What a Binder Needs on a Sulfur Carrier Subunit

Picture the surface that this binder covers: a patch of strand carrying oily, aromatic and acidic side chains, bordered by short helical stretches and running into a flexible tail of leucine, alanine and glycine. It belongs to the molybdopterin synthase sulfur carrier subunit from a candidate phylum of bacteria, a small protein that carries sulfur for building the molybdenum cofactor. The binder is an antibody Fv, with a heavy chain (HC) and a light chain (LC).

Target sequence: MNVNVYIPTPFRRATNNKDVVSLDAPDVRGLLDGLEARFEGLRGLVRNEQGEVHHHVNIYVNSEAIESLAGLATSLKDGDEVSIIPALAGGGPALAGGGTPSTRN
Starting binder, HC then LC: VH: EVQLQQSGPELVRPGASMKISCKASGYRFKFYYMNWVKQSHGKNLEWIGLILPIGGETSYNQKFKGKATLTVDKSSSTAYMELLSLTSEDSAVYYCARMDIHDYFPEEIDYWGQGTTLTVSS VL: QAVVTQESALTTSPGETVTLTCRSSTGAVTTGNYANWVQEKPDHLFTGLIGGTSNRNPGVPARFSGSLIGDKAALTITGAQTEDEAIYFCALWYSPQWVFGGGTKLTVL

Numbers run sequentially along each chain. All structures and binding outcomes here are computed predictions; none has been measured.

What does the starting binder touch? In the first heavy-chain loop, HC Arg28 and HC Lys30 form salt bridges with the target's Asp19 and Glu81, while HC Phe31 lies against Tyr6 and Ile85. In the second, HC Ile54 and HC Glu57 meet Tyr60. The third loop and the light chain cover Leu88 and its neighbors. Each mutant below is compared with the incumbent, the best design so far, and its mutations carry forward only if it is predicted to bind better.

Start in the second heavy-chain loop, where HC Ile54 rests on the target's Tyr60 and Ser63. Does I54G leave the predicted affinity intact? No, predicted affinity drops sharply, and the incumbent stays. The model cannot place Gly54 with confidence, so its new contacts are unknown. A likely reason is that glycine has no side chain to supply the oily contact isoleucine made.

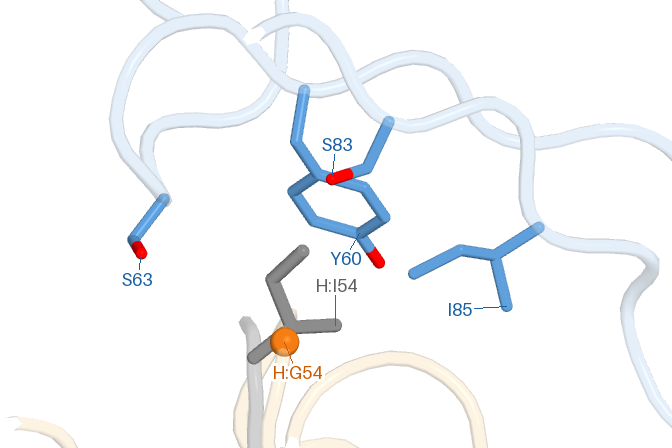
Close-up of HC I54G, with the old side chain gray, the new one orange, and the target's Tyr60, Ser63, Ser83 and Ile85 blue. Only one of the repeated predictions is pictured each time, with dashes for its possible hydrogen bonds; the text goes by what most predictions agree on, which may be fewer bonds.

Now the third heavy-chain loop. HC Tyr104 lies against the target's Phe11, His56 and Pro86, and its backbone hydrogen-bonds with the backbone of Ala89. Does Y104S render the binder less effective? No, it is predicted to be more effective, and this mutant becomes the incumbent. Ser104 now hydrogen-bonds to the backbone of His56 and touches that residue. Nearby, HC Asp100 gains a hydrogen bond to Thr9 and HC His102 meets Pro10. Perhaps the smaller side chain lets the rest of the loop come closer.

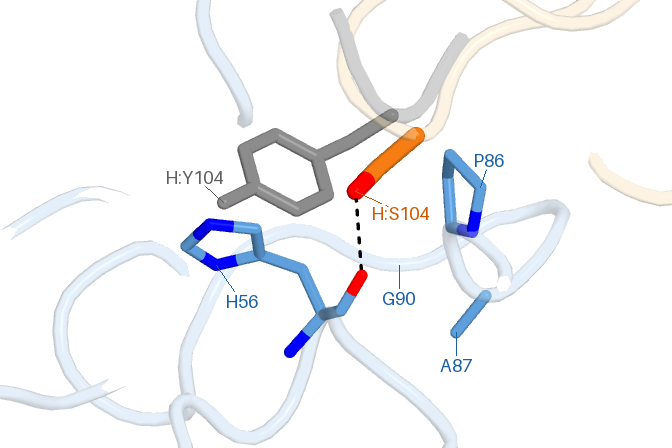
Close-up of HC Y104S, the old binder laid onto the new pose, with the target's His56, Pro86, Ala87 and Gly90.

The next mutant carries two mutations, HC E57A and HC F105R. In the incumbent, Glu57 hydrogen-bonds to the target's Tyr60, and Phe105 rests on Thr100. Honestly, is the pair bad news for binding? Yes, predicted binding suffers, and the incumbent stays. The pose shifts, and neither Ala57 nor Arg105 keeps a steady contact with the target. Alanine cannot replace glutamate's hydrogen bond, which may be part of the cost, but the two effects cannot be separated.

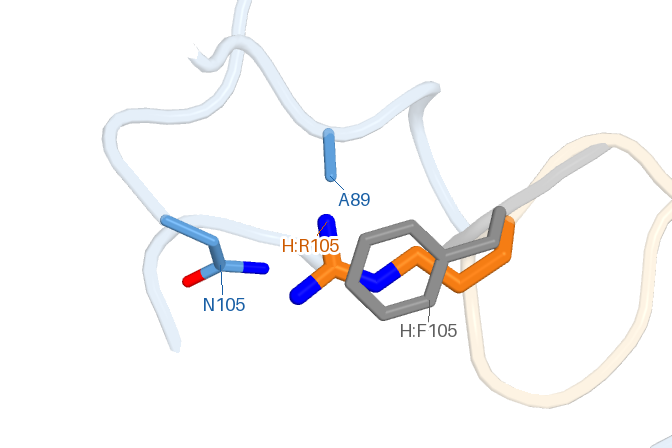
Close-up of HC F105R, the old binder laid onto the new pose, with the target's Ala89 and Asn105.

What about one mutation on each chain, HC K30T with LC N55D? Lys30 forms a salt bridge with the target's Glu81, and Asn55, in the second light-chain loop, lies against Arg104. Does the pair leave predicted affinity intact? No, it falls steeply, and the incumbent stays. Neither new side chain is placed confidently. Threonine has no charge to offer Glu81, a plausible source of loss, though LC N55D may contribute too.

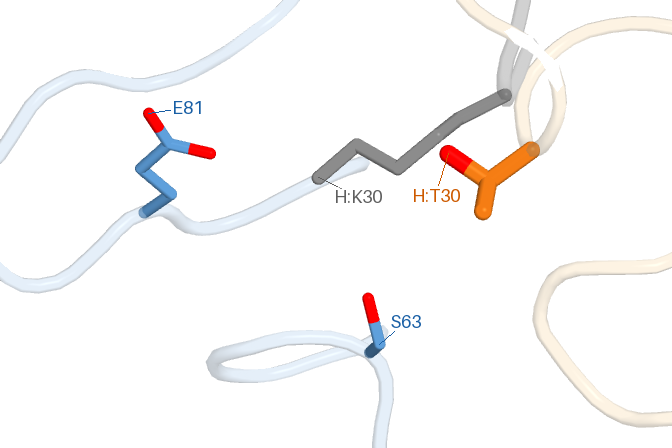
Close-up of HC K30T, with the target's Ser63 and Glu81.

Consider HC Y33V together with HC F105T. Tyr33, in the first heavy-chain loop, lies against the target's Leu88; Phe105 rests on Thr100. Does this render the binder less effective? Yes, it is predicted to be less effective, and the incumbent holds. The pose shifts: Val33 only grazes Leu88, Thr105 holds nothing steadily, and HC Ser104 leaves His56, while HC His102 picks up Thr9. Replacing two aromatic side chains with smaller ones probably costs contact area, but the shares are unknown.

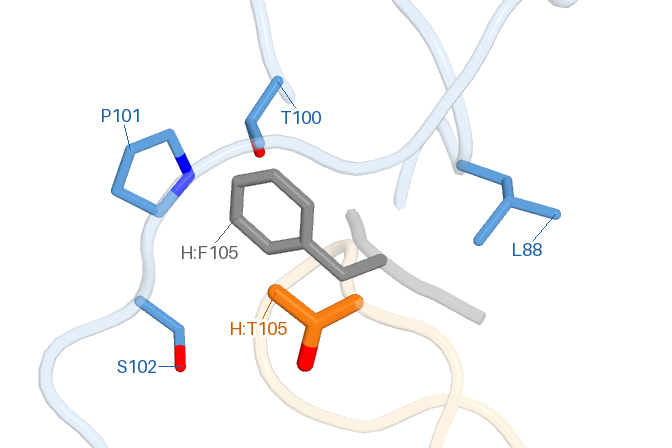
Close-up of HC F105T, with the target's Leu88, Thr100, Pro101 and Ser102.

Can bulk be added instead? HC G55V changes a glycine that only brushes the target's Tyr60, and HC D103M replaces an aspartate resting on Ser102. Frankly, is this bad news for binding? Yes, predicted binding gets worse, and the incumbent remains. Val55 does settle on Tyr60 and Met103 on Pro10, and HC Lys74 gains a hydrogen bond to Ser63. Yet the pose shifts and HC Glu57 loses its hydrogen bond to Tyr60. That lost polar contact may matter; neither mutation can be blamed alone.

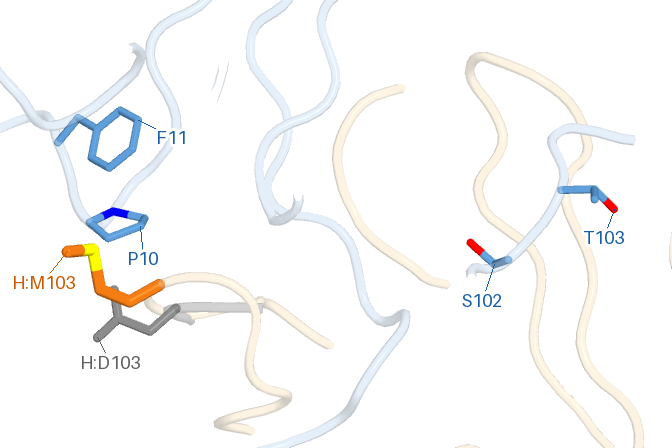
Close-up of HC D103M, with the target's Pro10, Phe11, Ser102 and Thr103.

At the base of the third heavy-chain loop, HC Met99 lies against the target's Leu88. Does M99Q leave predicted affinity intact? No, it drops, and the incumbent stays. Gln99 keeps no steady contact, the pose shifts, and three other contacts vanish: HC Asp100 with Thr9, HC His102 with Pro10, and the hydrogen bond from HC Ser104 to the backbone of His56. Polar glutamine is probably a poor match for oily Leu88.

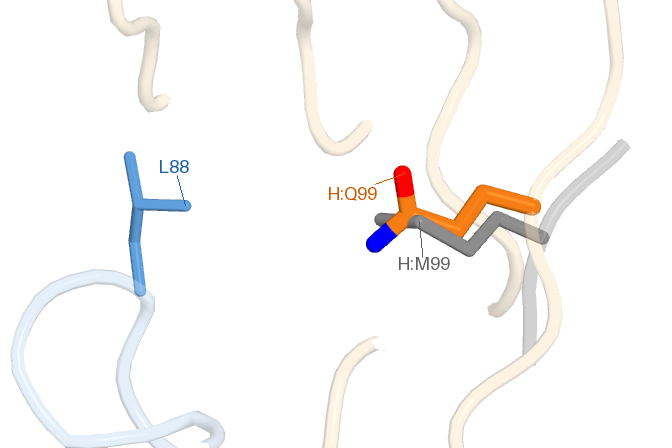
Close-up of HC M99Q, with the target's Leu88.

Return to HC Ser104, which touches the target's His56 and hydrogen-bonds to its backbone. Does S104T render the binder less effective? No, it is predicted to be about equally effective, so the incumbent is kept. Thr104 touches both His56 and Pro86 but loses the hydrogen bond, and HC His102 leaves Pro10. Threonine's extra methyl group may gain roughly what the lost contacts cost.

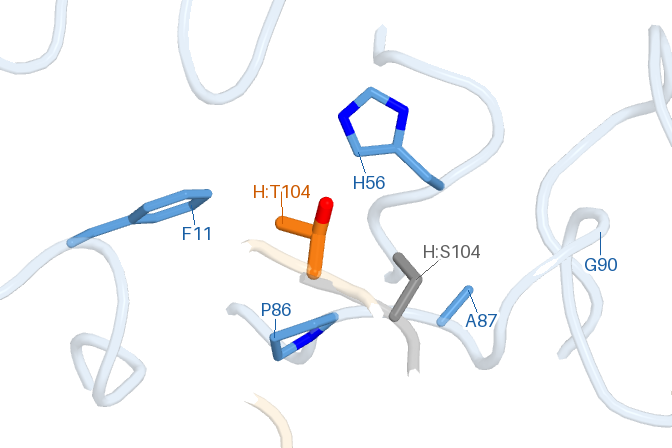
Close-up of HC S104T, with the target's Phe11, His56, Pro86, Ala87 and Gly90.

In the first heavy-chain loop, HC Phe31 lies against the target's Tyr6, Ser83 and Ile85. Is F31R bad news for binding? Yes, predicted binding suffers, and the incumbent stays. On paper this is surprising: Arg31 still touches Tyr6 and Ile85, and adds a salt bridge to Glu81 and a hydrogen bond to Ser83. One possible reason is charge, since HC Arg28 and HC Lys30 already make this loop strongly positive.

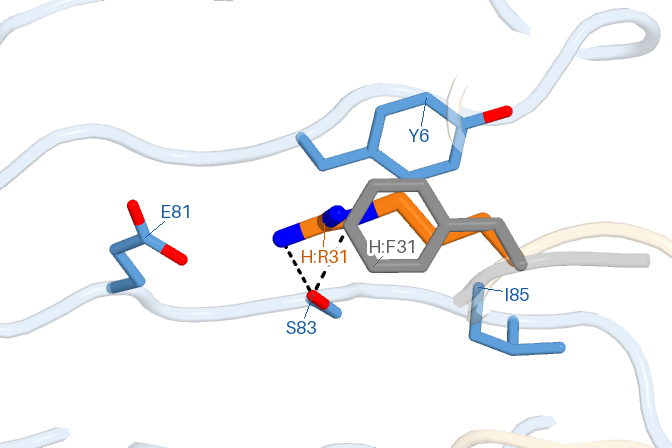
Close-up of HC F31R, with the target's Tyr6, Glu81, Ser83 and Ile85.

Next come HC E57I and HC D103W in one mutant. Glu57 hydrogen-bonds to the target's Tyr60, and Asp103 rests on Ser102. Does the pair leave predicted affinity intact? No, affinity is expected to drop, and the incumbent holds. Trp103 finds Pro10, Phe11 and Leu45, but Ile57 only grazes Asn58 and Tyr60. Isoleucine cannot make glutamate's side-chain hydrogen bond, which may outweigh the tryptophan's new contacts, though the pair is not separated.

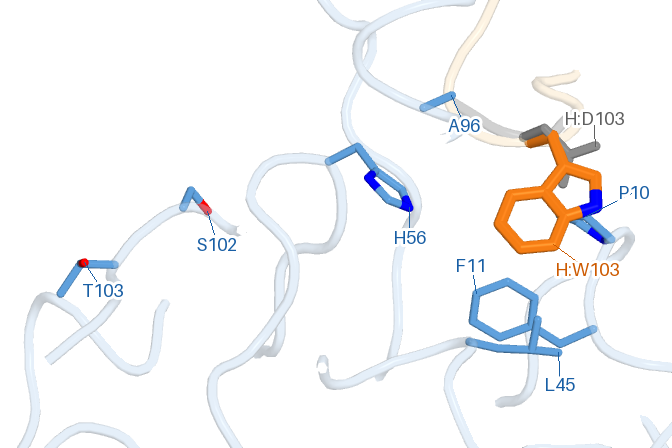
Close-up of HC D103W, with the target's Pro10, Phe11, Leu45, His56, Ala96, Ser102 and Thr103.

Would a larger aromatic suit position 31? The incumbent's HC Phe31 still touches the target's Tyr6, Ser83 and Ile85. Does F31W render the binder less effective? Yes, it is predicted to be less effective, and the incumbent stays. Trp31 keeps Tyr6 and Ile85 and hydrogen-bonds to Ser83, but the pose shifts. HC His102 leaves Pro10, and HC Ser104 loses its hydrogen bond to the backbone of His56. Tryptophan's size may push the binder out of position.

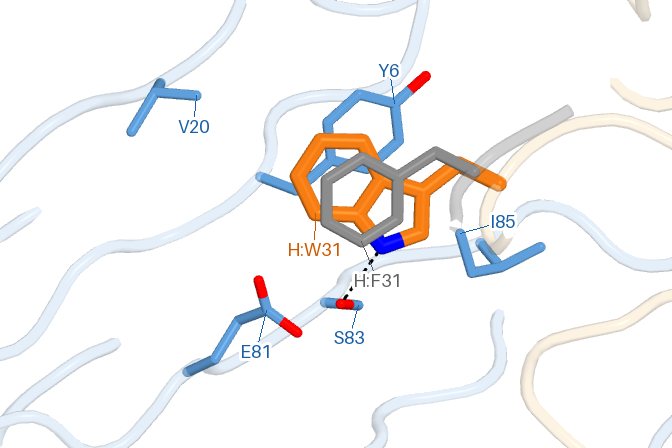
Close-up of HC F31W, with the target's Tyr6, Val20, Glu81, Ser83 and Ile85.

The same position changes again, now with its neighbor: HC F31Q and HC Y32T. Phe31 has the contacts just described, while Tyr32 only brushes Tyr6, Thr9 and Arg12 of the target. So, is this bad news for binding? No, good news: predicted binding rises by a large margin, and this mutant becomes the incumbent. Gln31 keeps Tyr6 and Ile85 and hydrogen-bonds to Ser83; Thr32 touches nothing steadily. The pose shifts, and HC Ile54, HC His102 and HC Ser104 each lose a contact. The contact list does not explain so large a gain, especially as F31W also reached Ser83, and the two mutations are not separated.

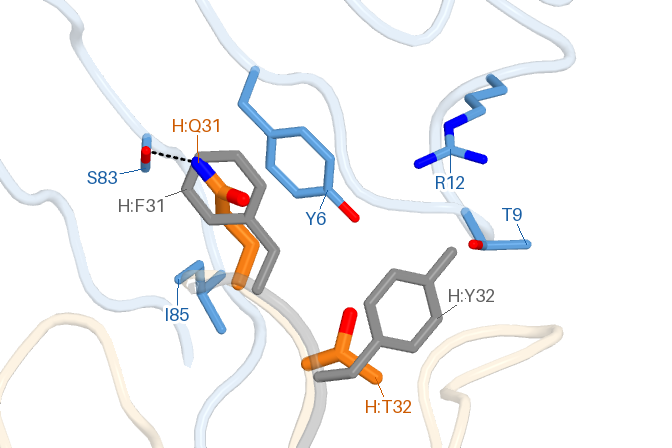
Close-up of HC F31Q and HC Y32T, with the target's Tyr6, Thr9, Arg12, Ser83 and Ile85.

HC Pro106, late in the third heavy-chain loop, lies against the target's Leu88. Does P106T leave predicted affinity intact? No, affinity is predicted to increase greatly, and this mutant becomes the incumbent. Thr106 itself touches nothing steadily. Instead the pose shifts: HC Asp103 forms a salt bridge with Arg13, HC Phe105 reaches Phe11, and HC Ile54 meets Asn62. The benefit therefore seems indirect, and the new pairing of opposite charges is a likely part of it.

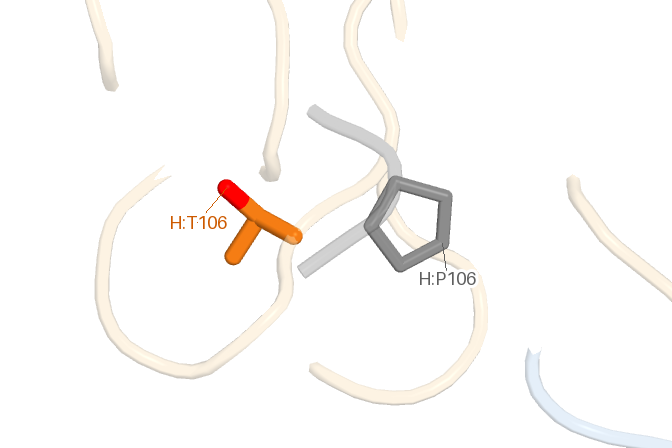
Close-up of HC P106T, the old binder laid onto the new pose, with no target residue close enough to be drawn.

Now HC E57I comes with HC D100Y. Glu57 hydrogen-bonds to the target's Tyr60 and touches Ala94; Asp100 hydrogen-bonds to Thr9. Does the pair render the binder less effective? Yes, it is predicted to be less effective, and the incumbent stays. Ile57 keeps only Ala94, and Tyr100 merely grazes Thr9. The pose shifts, HC Leu52 leaves Ile85, and HC Phe105 gains Pro10. Losing two polar contacts probably hurts, in proportions that remain unknown.

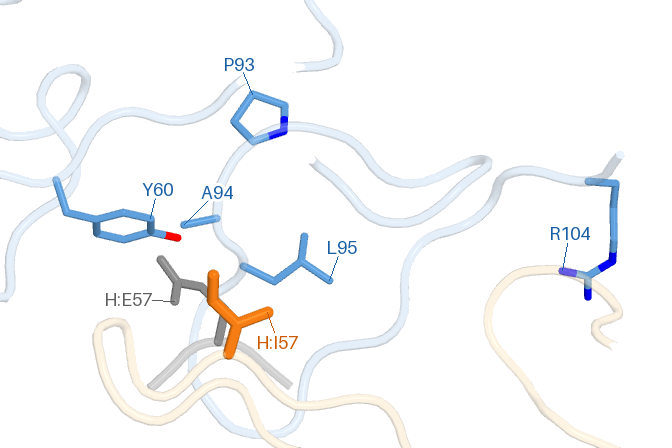
Close-up of HC E57I, with the target's Tyr60, Pro93, Ala94, Leu95 and Arg104.

HC D100Y returns, this time beside HC L52Y. Leu52 lies against the target's Tyr60 and Ile85, and Asp100 hydrogen-bonds to Thr9. Is this bad news for binding? Yes, predicted binding suffers badly, and the incumbent holds. Tyr52 keeps both neighbors and adds Ala94, and HC Phe105 gains Pro10 and Arg104, whose side of the interface also receives a backbone hydrogen bond from HC Ser104. But Tyr100 holds nothing steadily, and HC Tyr33 loses its hydrogen bond to the backbone of Pro86. Those lost polar contacts may contribute, yet they hardly account for so large a fall.

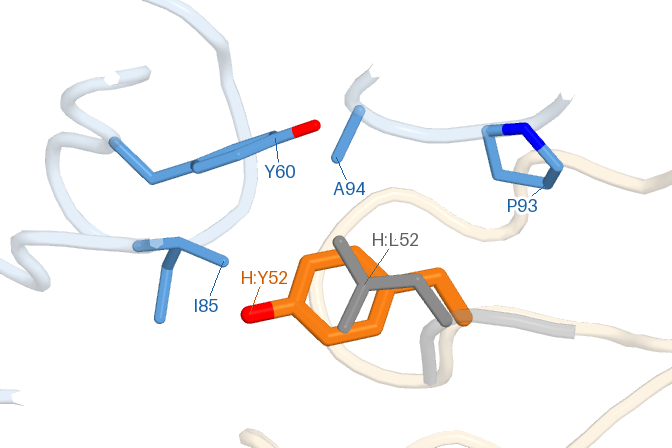
Close-up of HC L52Y, with the target's Tyr60, Ile85, Pro93 and Ala94.

What if HC Ile101, resting on the target's Pro86, becomes much larger? Does I101W leave predicted affinity intact? No, it drops, and the incumbent stays. Trp101 touches Pro10, Pro86 and Ala87, and LC Ser95 gains contact with Gly90. But the pose shifts, breaking the hydrogen bonds from HC Tyr33 to the backbone of Pro86 and from HC Asp100 to Thr9. The tryptophan's bulk probably displaces these better-placed neighbors.

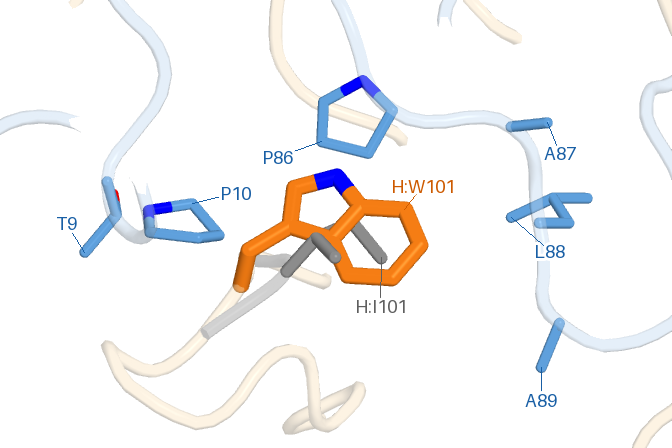
Close-up of HC I101W, with the target's Thr9, Pro10, Pro86, Ala87, Leu88 and Ala89.

HC Ser59, at the edge of the second heavy-chain loop, has no steady contact with the target. Does S59L render the binder less effective? No, it is predicted to be about equally effective, so the incumbent is kept. Leu59 touches Gly92 and Pro93, and HC Tyr33 also meets Pro93. These oily contacts seem to add little, and the contacts alone do not say why.

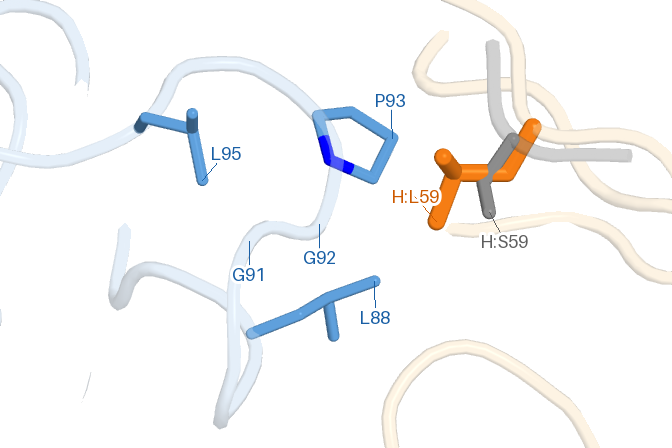
Close-up of HC S59L, with the target's Leu88, Gly91, Gly92, Pro93 and Leu95.

The overall best is therefore the incumbent carrying HC F31Q, Y32T, Y104S and P106T, predicted to bind far better than the starting design.

Final binder, HC then LC: VH: EVQLQQSGPELVRPGASMKISCKASGYRFKQTYMNWVKQSHGKNLEWIGLILPIGGETSYNQKFKGKATLTVDKSSSTAYMELLSLTSEDSAVYYCARMDIHDSFTEEIDYWGQGTTLTVSS VL: QAVVTQESALTTSPGETVTLTCRSSTGAVTTGNYANWVQEKPDHLFTGLIGGTSNRNPGVPARFSGSLIGDKAALTITGAQTEDEAIYFCALWYSPQWVFGGGTKLTVL

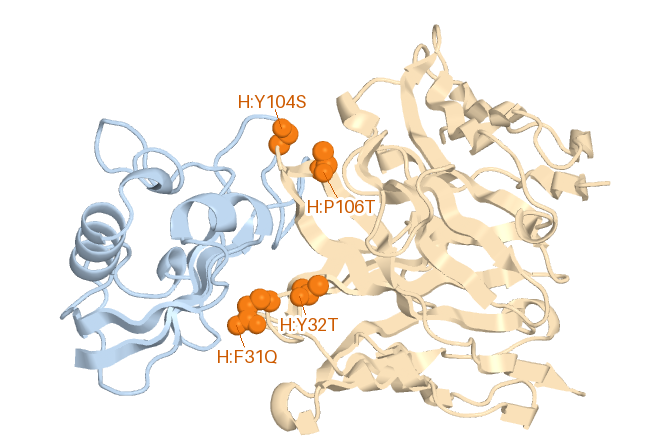
The whole final complex, with the target pale blue, the binder pale orange, and the side chains that differ from the start shown as orange spheres.

What, then, does this target want from a binder? The predictions favor a positive charge at HC 30 facing Glu81, and a glutamate at HC 57 facing Tyr60, though both were changed only alongside other residues. At HC 54 they favor an oily side chain over glycine. Around Leu88 and Pro86 they favor Met99 over glutamine and Ile101 over tryptophan, and probably Tyr33 over valine.

At HC 31, glutamine beside Thr32 does well, whereas arginine or tryptophan beside Tyr32 does not. At HC 104, small serine or threonine suits better than tyrosine; in the final model Phe105 covers Phe11, His56 and Pro86, which Tyr104 once touched. Threonine is favored over proline at HC 106. Asp100 and Asp103 look worth keeping for Thr9 and Arg13, but their replacements were always tested in company. HC 59 appears tolerant.

What should be avoided? Chiefly, judging a mutation by the contacts it adds: several mutants gained large, oily contacts and were still predicted to bind worse when the pose shifted or polar partners were lost.